The target is a nuclear transport factor 2 family protein from Deinococci: MTNFEIIQAIYQRFGQGDIPGVIALLDPNIDWVWYGPEAIPWAGMHKGTDAMMKFFMAIGQNVSVEAYEPREFLPGENGIVTVLGWQRVRVNATGKAWETNWAHIWTIKNGLITRAREYYDTVPVLEAFQG

The starting binder is a nanobody, numbered sequentially along its chain: EVQLQASGGGLVQAGGSLRLSCAASGSTISDLVVAWYRQSPGKERELVAKSFVTYKDYADSVKGRFTISNDAAKNTVDLQMNSLKPEDTAVYYCNAISLRDWFFGNLGNGVWGQGTQVTVSS

Folding the sequences together gives this model.
Amino acid sequence: MTNFEIIQAIYQRFGQGDIPGVIALLDPNIDWVWYGPEAIPWAGMHKGTDAMMKFFMAIGQNVSVEAYEPREFLPGENGIVTVLGWQRVRVNATGKAWETNWAHIWTIKNGLITRAREYYDTVPVLEAFQG
Amino acid sequence: EVQLQASGGGLVQAGGSLRLSCAASGSTISDLVVAWYRQSPGKERELVAKSFVTYKDYADSVKGRFTISNDAAKNTVDLQMNSLKPEDTAVYYCNAISLRDWFFGNLGNGVWGQGTQVTVSS
Repeated sequence: MTNFEIIQAIYQRFGQGDIPGVIALLDPNIDWVWYGPEAIPWAGMHKGTDAMMKFFMAIGQNVSVEAYEPREFLPGENGIVTVLGWQRVRVNATGKAWETNWAHIWTIKNGLITRAREYYDTVPVLEAFQG
Repeated sequence: EVQLQASGGGLVQAGGSLRLSCAASGSTISDLVVAWYRQSPGKERELVAKSFVTYKDYADSVKGRFTISNDAAKNTVDLQMNSLKPEDTAVYYCNAISLRDWFFGNLGNGVWGQGTQVTVSS
């Protein structure tokens, strides 16, 4: 698979709930950051596939994804692909939803994703967690 | 249609061990998020352990004593309970939901097995 096809695949597999398939696209030493405050259960640094399982578990445990739309795929140099998208997500405990545009920056080396950086407007996320 | 059957309960002395089994039919356990809960008389049902793909998570009260494991050949999710205490006395239930329903908002599609009684005498 090309780098572009790998990035298309991670979104498709996540959208199907195929977490083993998502993990299979990652380097075993994946360096993944979700930028946000600690009040968001899955925010912060996640290194390695064991941490990624915990990351996805924290998401599934706390929220329900109602819409998830990768919109613009922007291939760059040096194995970097930027994706711009949008999502609507509901917090299970509060019943409140948030919507945000997002940016994901992916680095692919030797057919595996080695680095991920996720950027969001975290204010609506924090407001949705408030009861 | 996914169905679950919990088994392996019984009477055991404090400090003893039991192994519970949650057998799934209608789906493979690799497609499911499976959890063990317990309920003591007069108390709310509480999470004990959860199996999410290869990741296992535990309630603080059971860490180091209980181990959740998957058996793909038997299509079961097992709970090994060691160093049992009288406080572990409860009806134990397993729960399952597909990975897709868990992430994408169909939480009402989760299913519960019948409970299995664990009694730990002092």

All structures and binding effects here are computed rather than measured, and they could be mistaken.

## Round 1: position 103

The first mutation puts lysine in place of the binder's Phe103. This CDR3 ring rests on target Phe14, Ile19, Phe56, Ile59 and Gly60, while its backbone hydrogen-bonds to that of target Val65. Against the starting design, our template, predicted binding heavily favors the template. The variant finds no reliable pose, probably because a charge suits this oily patch poorly.

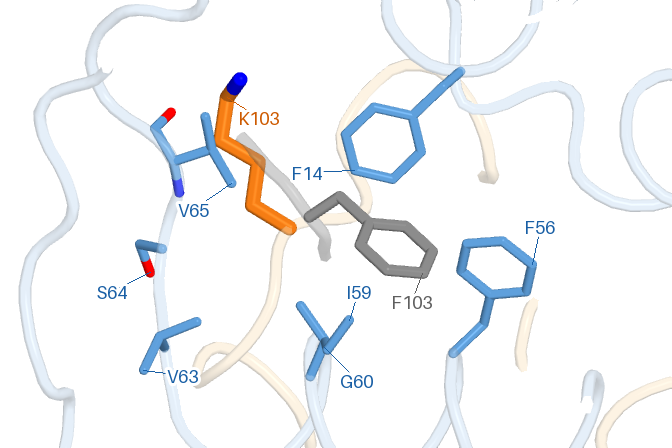
Lysine (orange) in place of Phe103 (gray), overlaid on the template's pose near target Phe14, Phe56 and Ile59 (blue). These views use one predicted model apiece and draw its polar contacts as dashes; the discussion ignores those that don't recur across predictions.

## Round 2: position 107

Arginine goes in place of Leu107, a CDR3 residue touching target Asn92. The prediction flags a possible affinity gain, and this variant becomes the template. Arg107 hydrogen-bonds to the backbone of target Gly60, while binder Trp102 loses its own bond there. A long, polar side chain may suit this spot by reaching exposed backbone.

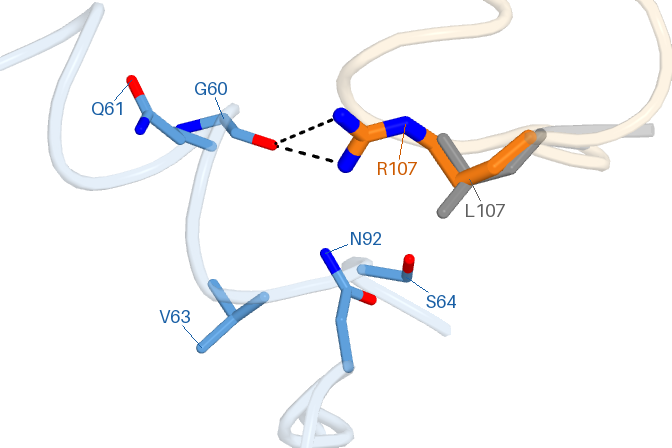
Arginine in place of Leu107, with target Gly60, Gln61 and Asn92.

## Round 3: position 52

Next is leucine in place of Phe52, which sits in CDR2 against target Ile19, Met53, Phe56 and Met57. On this prediction, binding would be much weaker. Leu52 keeps only Met57, and binder Val53 loses target Ile19. Leucine is hydrophobic too, but seems too small to span these helical residues.

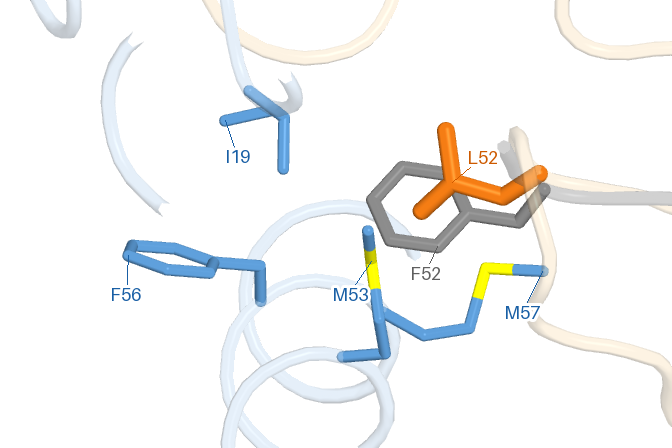
Leucine in place of Phe52, with target Ile19, Met53, Phe56 and Met57.

## Round 4: position 103

Threonine goes in place of Phe103, the ring on the patch around target Phe14 and Ile59. Predicted affinity falls sharply, and no dependable pose emerges. Threonine is uncharged, so charge alone cannot account for this position's sensitivity; losing the broad nonpolar ring probably matters.

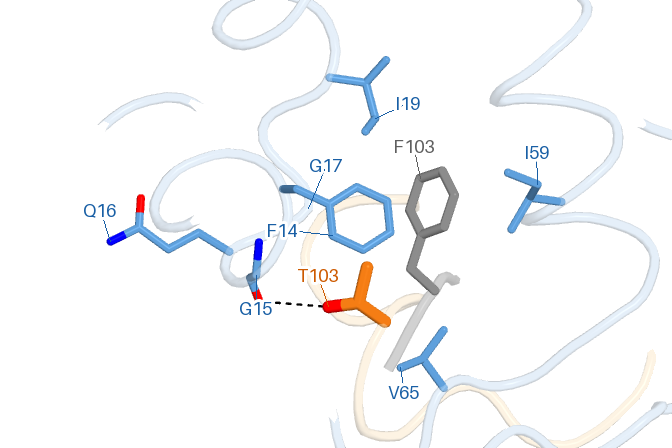
Threonine in place of Phe103, with target Phe14, Ile19 and Ile59.

## Round 5: positions 103 and 104

Leucine in place of Phe103 comes with tyrosine in place of Phe104. Both original rings touch target Phe14, and Phe104 also meets target Gly15 and Val65. The modelled advantage goes to the template by a wide margin. Tyr104 hydrogen-bonds to the backbone of Phe14 and Gly15, but Leu103 misses target Ile19, Phe56, Ile59 and Gly60. Lost packing may outweigh the new bonds, though neither mutation is isolated.

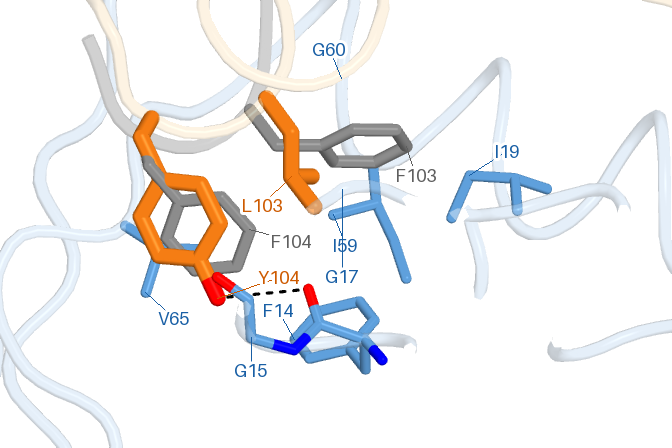
Leucine in place of Phe103 and tyrosine in place of Phe104, with target Phe14, Gly15 and Val65.

## Round 6: position 103

Now glutamine goes in place of Phe103, taking the ring away from target Phe14, Ile19 and Phe56. The model flags a possible large loss of affinity. It cannot place this variant with confidence. Glutamine offers more reach than threonine, but a polar amide is presumably a poor substitute for an aromatic face.

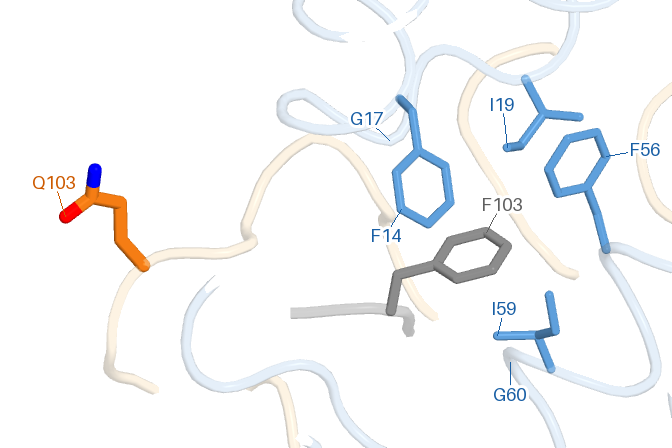
Glutamine in place of Phe103, overlaid on the template's pose near target Phe14, Ile19 and Phe56.

## Round 7: positions 54 and 55

This CDR2 pair is alanine in place of Thr54, which grazes target Met53, and aspartate in place of Tyr55, which lies against target Met53, Lys54 and Met57. Together they are predicted to weaken binding. Ala54 still only grazes Met53. Asp55 forms a salt bridge with Lys54 and keeps Met57, but loses Met53. An exposed salt bridge may not repay lost packing, although either mutation could be responsible.

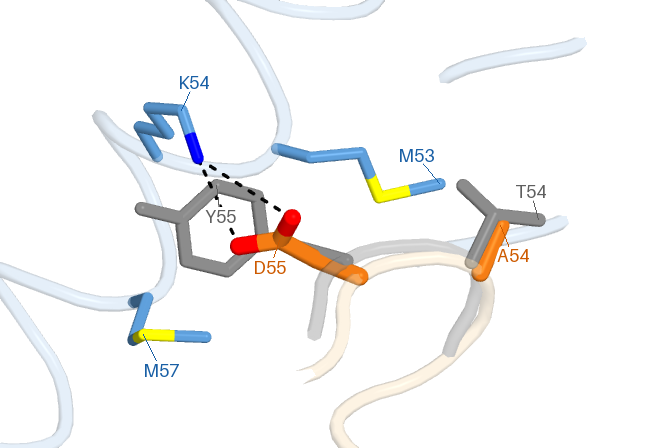
Alanine in place of Thr54 and aspartate in place of Tyr55, with target Met53, Lys54 and Met57.

## Round 8: position 53

Threonine goes in place of Val53, a CDR2 residue nestled against target Ile19, Pro20 and Met53. Computed affinity drops steeply. Thr53 holds no lasting contact, and binder Phe52 slips off target Ile19 and Phe56. Threonine is shaped much like valine, so the likely cause is its hydroxyl meeting a nonpolar surface.

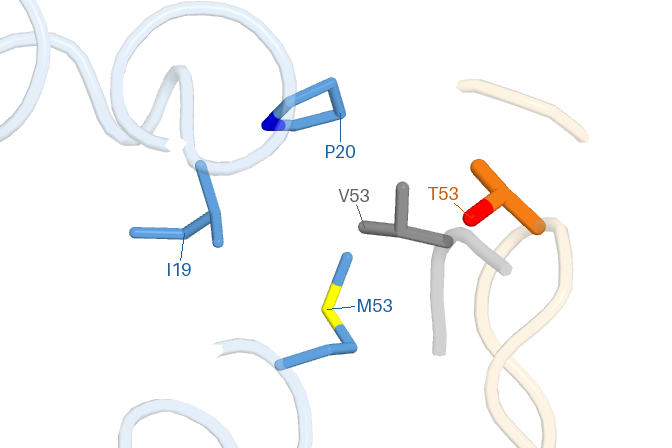
Threonine in place of Val53, with target Ile19, Pro20 and Met53.

## Round 9: positions 57 and 104

Glycine in place of Asp57 accompanies aspartate in place of Phe104. Asp57, in CDR2, touches target Met57, while Phe104 covers target Phe14, Gly15 and Val65. In predicted binding, the template comes out far ahead. The variant has no trustworthy pose. Trading a ring for a short acid could explain this, but glycine might also loosen CDR2.

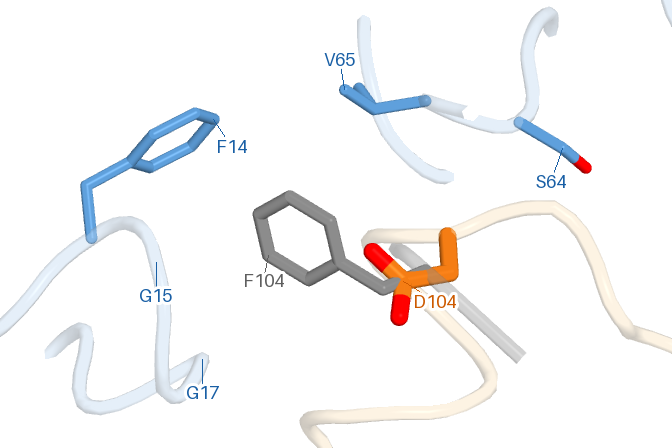
Aspartate in place of Phe104, overlaid on the template's pose near target Phe14, Gly15 and Val65.

## Round 10: position 102

Phenylalanine goes in place of Trp102, which lies in CDR3 along target Met57, Gly60 and Gln61. The calculation points to a possible affinity gain, making this the new template. Phe102 keeps all three neighbors, and binder Arg107 now touches target Asn92. Tryptophan's hydrogen bond had already gone in round 2, so a smaller ring may fit more easily at little cost.

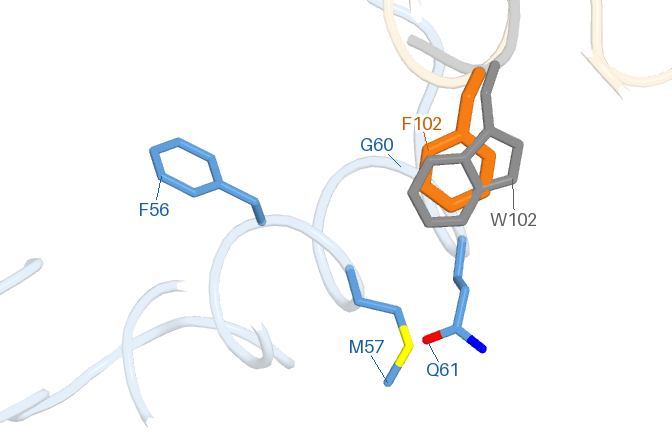
Phenylalanine in place of Trp102, with target Met57, Gly60 and Gln61.

## Round 11: position 104

Here leucine goes in place of Phe104, the ring over target Phe14, Gly15 and Val65. By this prediction, binding would be far weaker. No convincing pose appears, so being hydrophobic seems insufficient. A flat ring may lie over glycine's exposed backbone in a way that branched leucine cannot.

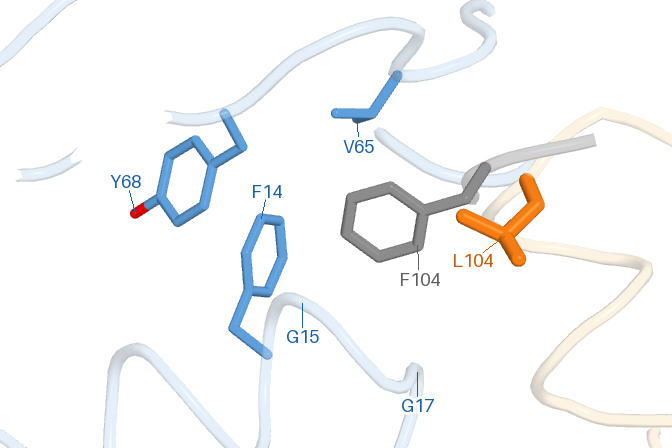
Leucine in place of Phe104, with target Phe14, Gly15 and Val65.

## Round 12: positions 52 and 55

Tyrosine in place of Phe52 is paired with threonine in place of Tyr55. The original rings share target Met53 and Met57; Phe52 also reaches target Ile19 and Phe56, and Tyr55 target Lys54. Modelled affinity falls a long way. Each new side chain keeps only Met57. A hydroxyl may be unwelcome at 52, or threonine too short at 55; this round cannot separate them.

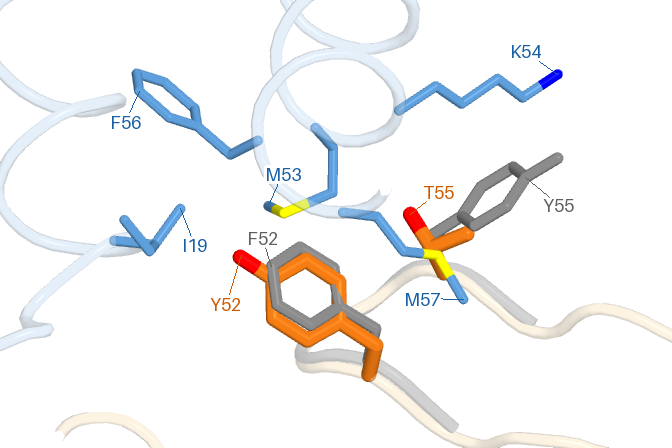
Tyrosine in place of Phe52 and threonine in place of Tyr55, with target Ile19, Met53 and Met57.

## Round 13: position 55

Methionine goes in place of Tyr55, beside target Met53, Lys54 and Met57. Predicted binding is roughly a tie, and the template stays. Met55 preserves the same contacts, suggesting that this position needs reach more than a ring.

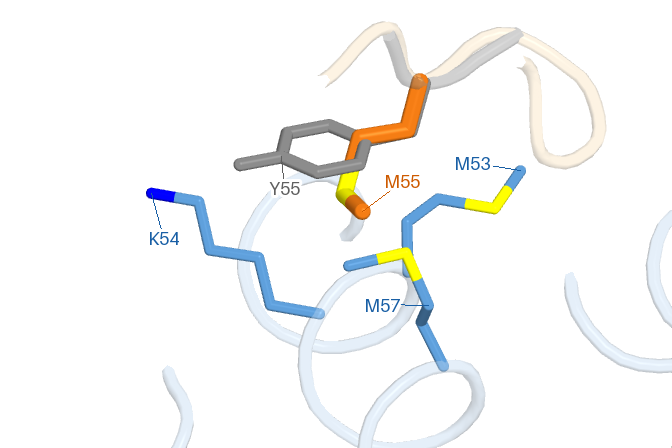
Methionine in place of Tyr55, with target Met53, Lys54 and Met57.

## Round 14: position 104

Lysine goes in place of Phe104, again at target Phe14, Gly15 and Val65. The prediction signals a possible affinity loss. Lys104 merely brushes target Gly15, Ser64 and Val65, so lost ring packing is the likely cost. The contacts do not explain why lysine does less harm than leucine.

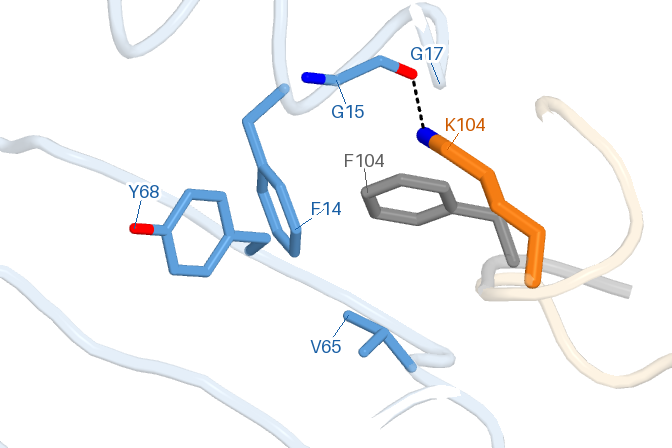
Lysine in place of Phe104, with target Phe14, Gly15 and Val65.

## Round 15: position 52

Tryptophan goes in place of Phe52, amid target Ile19, Met53, Phe56 and Met57. According to the model, this would weaken binding greatly. Trp52 adds target Pro20 and Ile23 but loses Phe56. Binder Val53 also leaves Ile19, and binder Asp57 leaves Met57. The bulkier ring apparently displaces its neighbors, which, with round 3, suggests a site sized for phenylalanine.

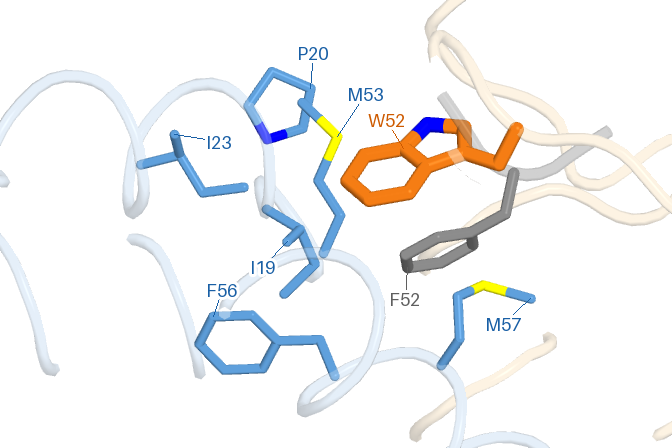
Tryptophan in place of Phe52, with target Ile19, Pro20, Ile23 and Phe56.

## Round 16: positions 55 and 57

Glutamine in place of Tyr55 joins glutamate in place of Asp57. Both old residues touch target Met57, and Tyr55 also meets target Met53 and Lys54. Predicted affinity rises, and the pair enters the template. Gln55 retains Met53 and Lys54, while Glu57 keeps Met57 and hydrogen-bonds to target Gln61. Binder Lys50 regains Met57, though binder Val53 loses target Ile19. Glutamate's extra reach may help, but neither mutation can be credited alone.

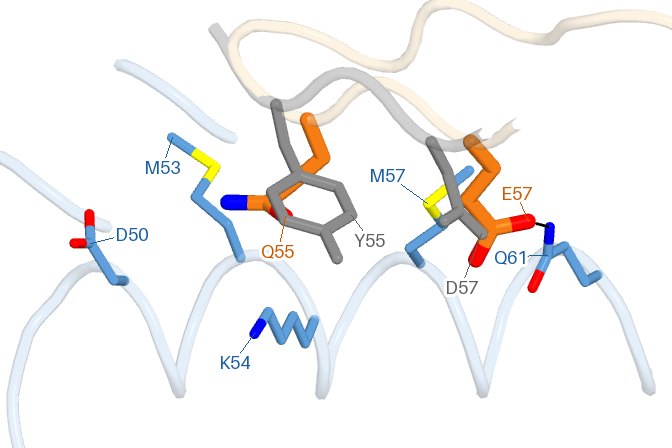
Glutamine in place of Tyr55 and glutamate in place of Asp57, with target Met53, Lys54, Met57 and Gln61.

## Round 17: positions 52 and 102

Leucine in place of Phe52 comes with methionine in place of Phe102. Phe52 spans target Ile19, Met53, Phe56 and Met57, while Phe102 now rests on target Gly60 and Gln61. The computed comparison strongly favors the template. Leu52 touches only Met57 and Gln61, and Met102 touches Met57 and Gly60. Leu52 alone carried a large predicted loss in round 3, so methionine's own effect remains unclear.

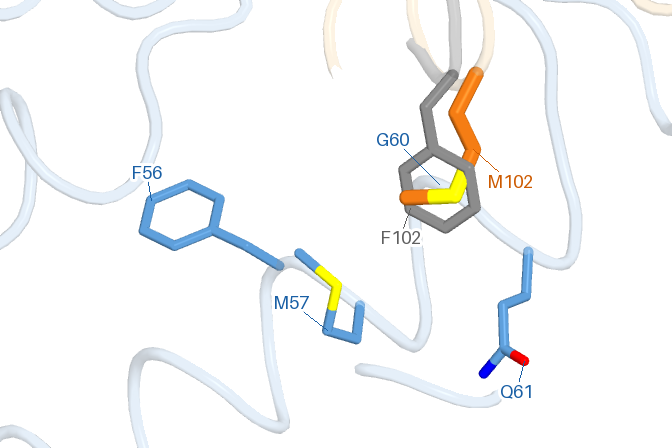
Methionine in place of Phe102, with target Met57, Gly60 and Gln61.

## What the target wants

The best design carries Gln55, Glu57, Phe102 and Arg107. It has a confidently modelled interface and is predicted to bind far better than the starting nanobody: EVQLQASGGGLVQAGGSLRLSCAASGSTISDLVVAWYRQSPGKERELVAKSFVTQKEYADSVKGRFTISNDAAKNTVDLQMNSLKPEDTAVYYCNAISLRDFFFGNRGNGVWGQGTQVTVSS

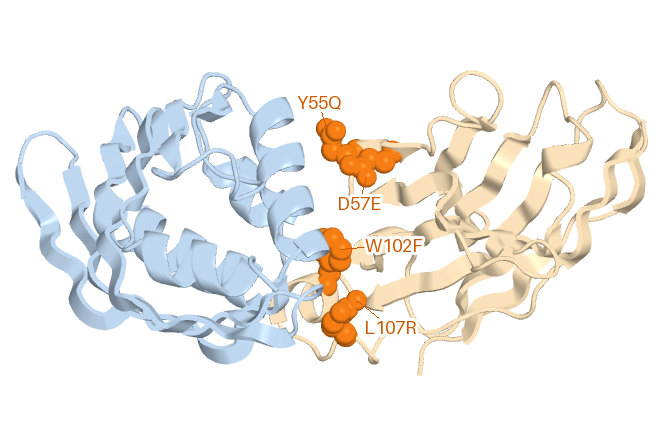
The final complex, with the target pale blue, the binder pale orange and the mutated side chains as orange spheres.

The predictions favor keeping a hydrophobic core on the target's helices. Binder Phe103 covers the patch around target Phe14, Ile19, Phe56 and Ile59, with Phe104 beside it over target Gly15 and Val65. Binder Phe52 spans target Ile19, Met53, Phe56 and Met57, while nonpolar Val53 meets target Pro20 and Met53.

Around that core there is more freedom. The models prefer phenylalanine to tryptophan at binder position 102, and arginine to leucine at 107, where it ends up hydrogen-bonding to the backbone of target Asn92. Position 55 accepts a fairly long side chain without a ring, and Gln55 with Glu57 is favored as a pair.

The predictions argue against polar or smaller replacements for the three core rings, a larger ring at 52, and a hydroxyl at 53. In these models, new hydrogen bonds or salt bridges do not rescue variants that give up substantial nonpolar packing.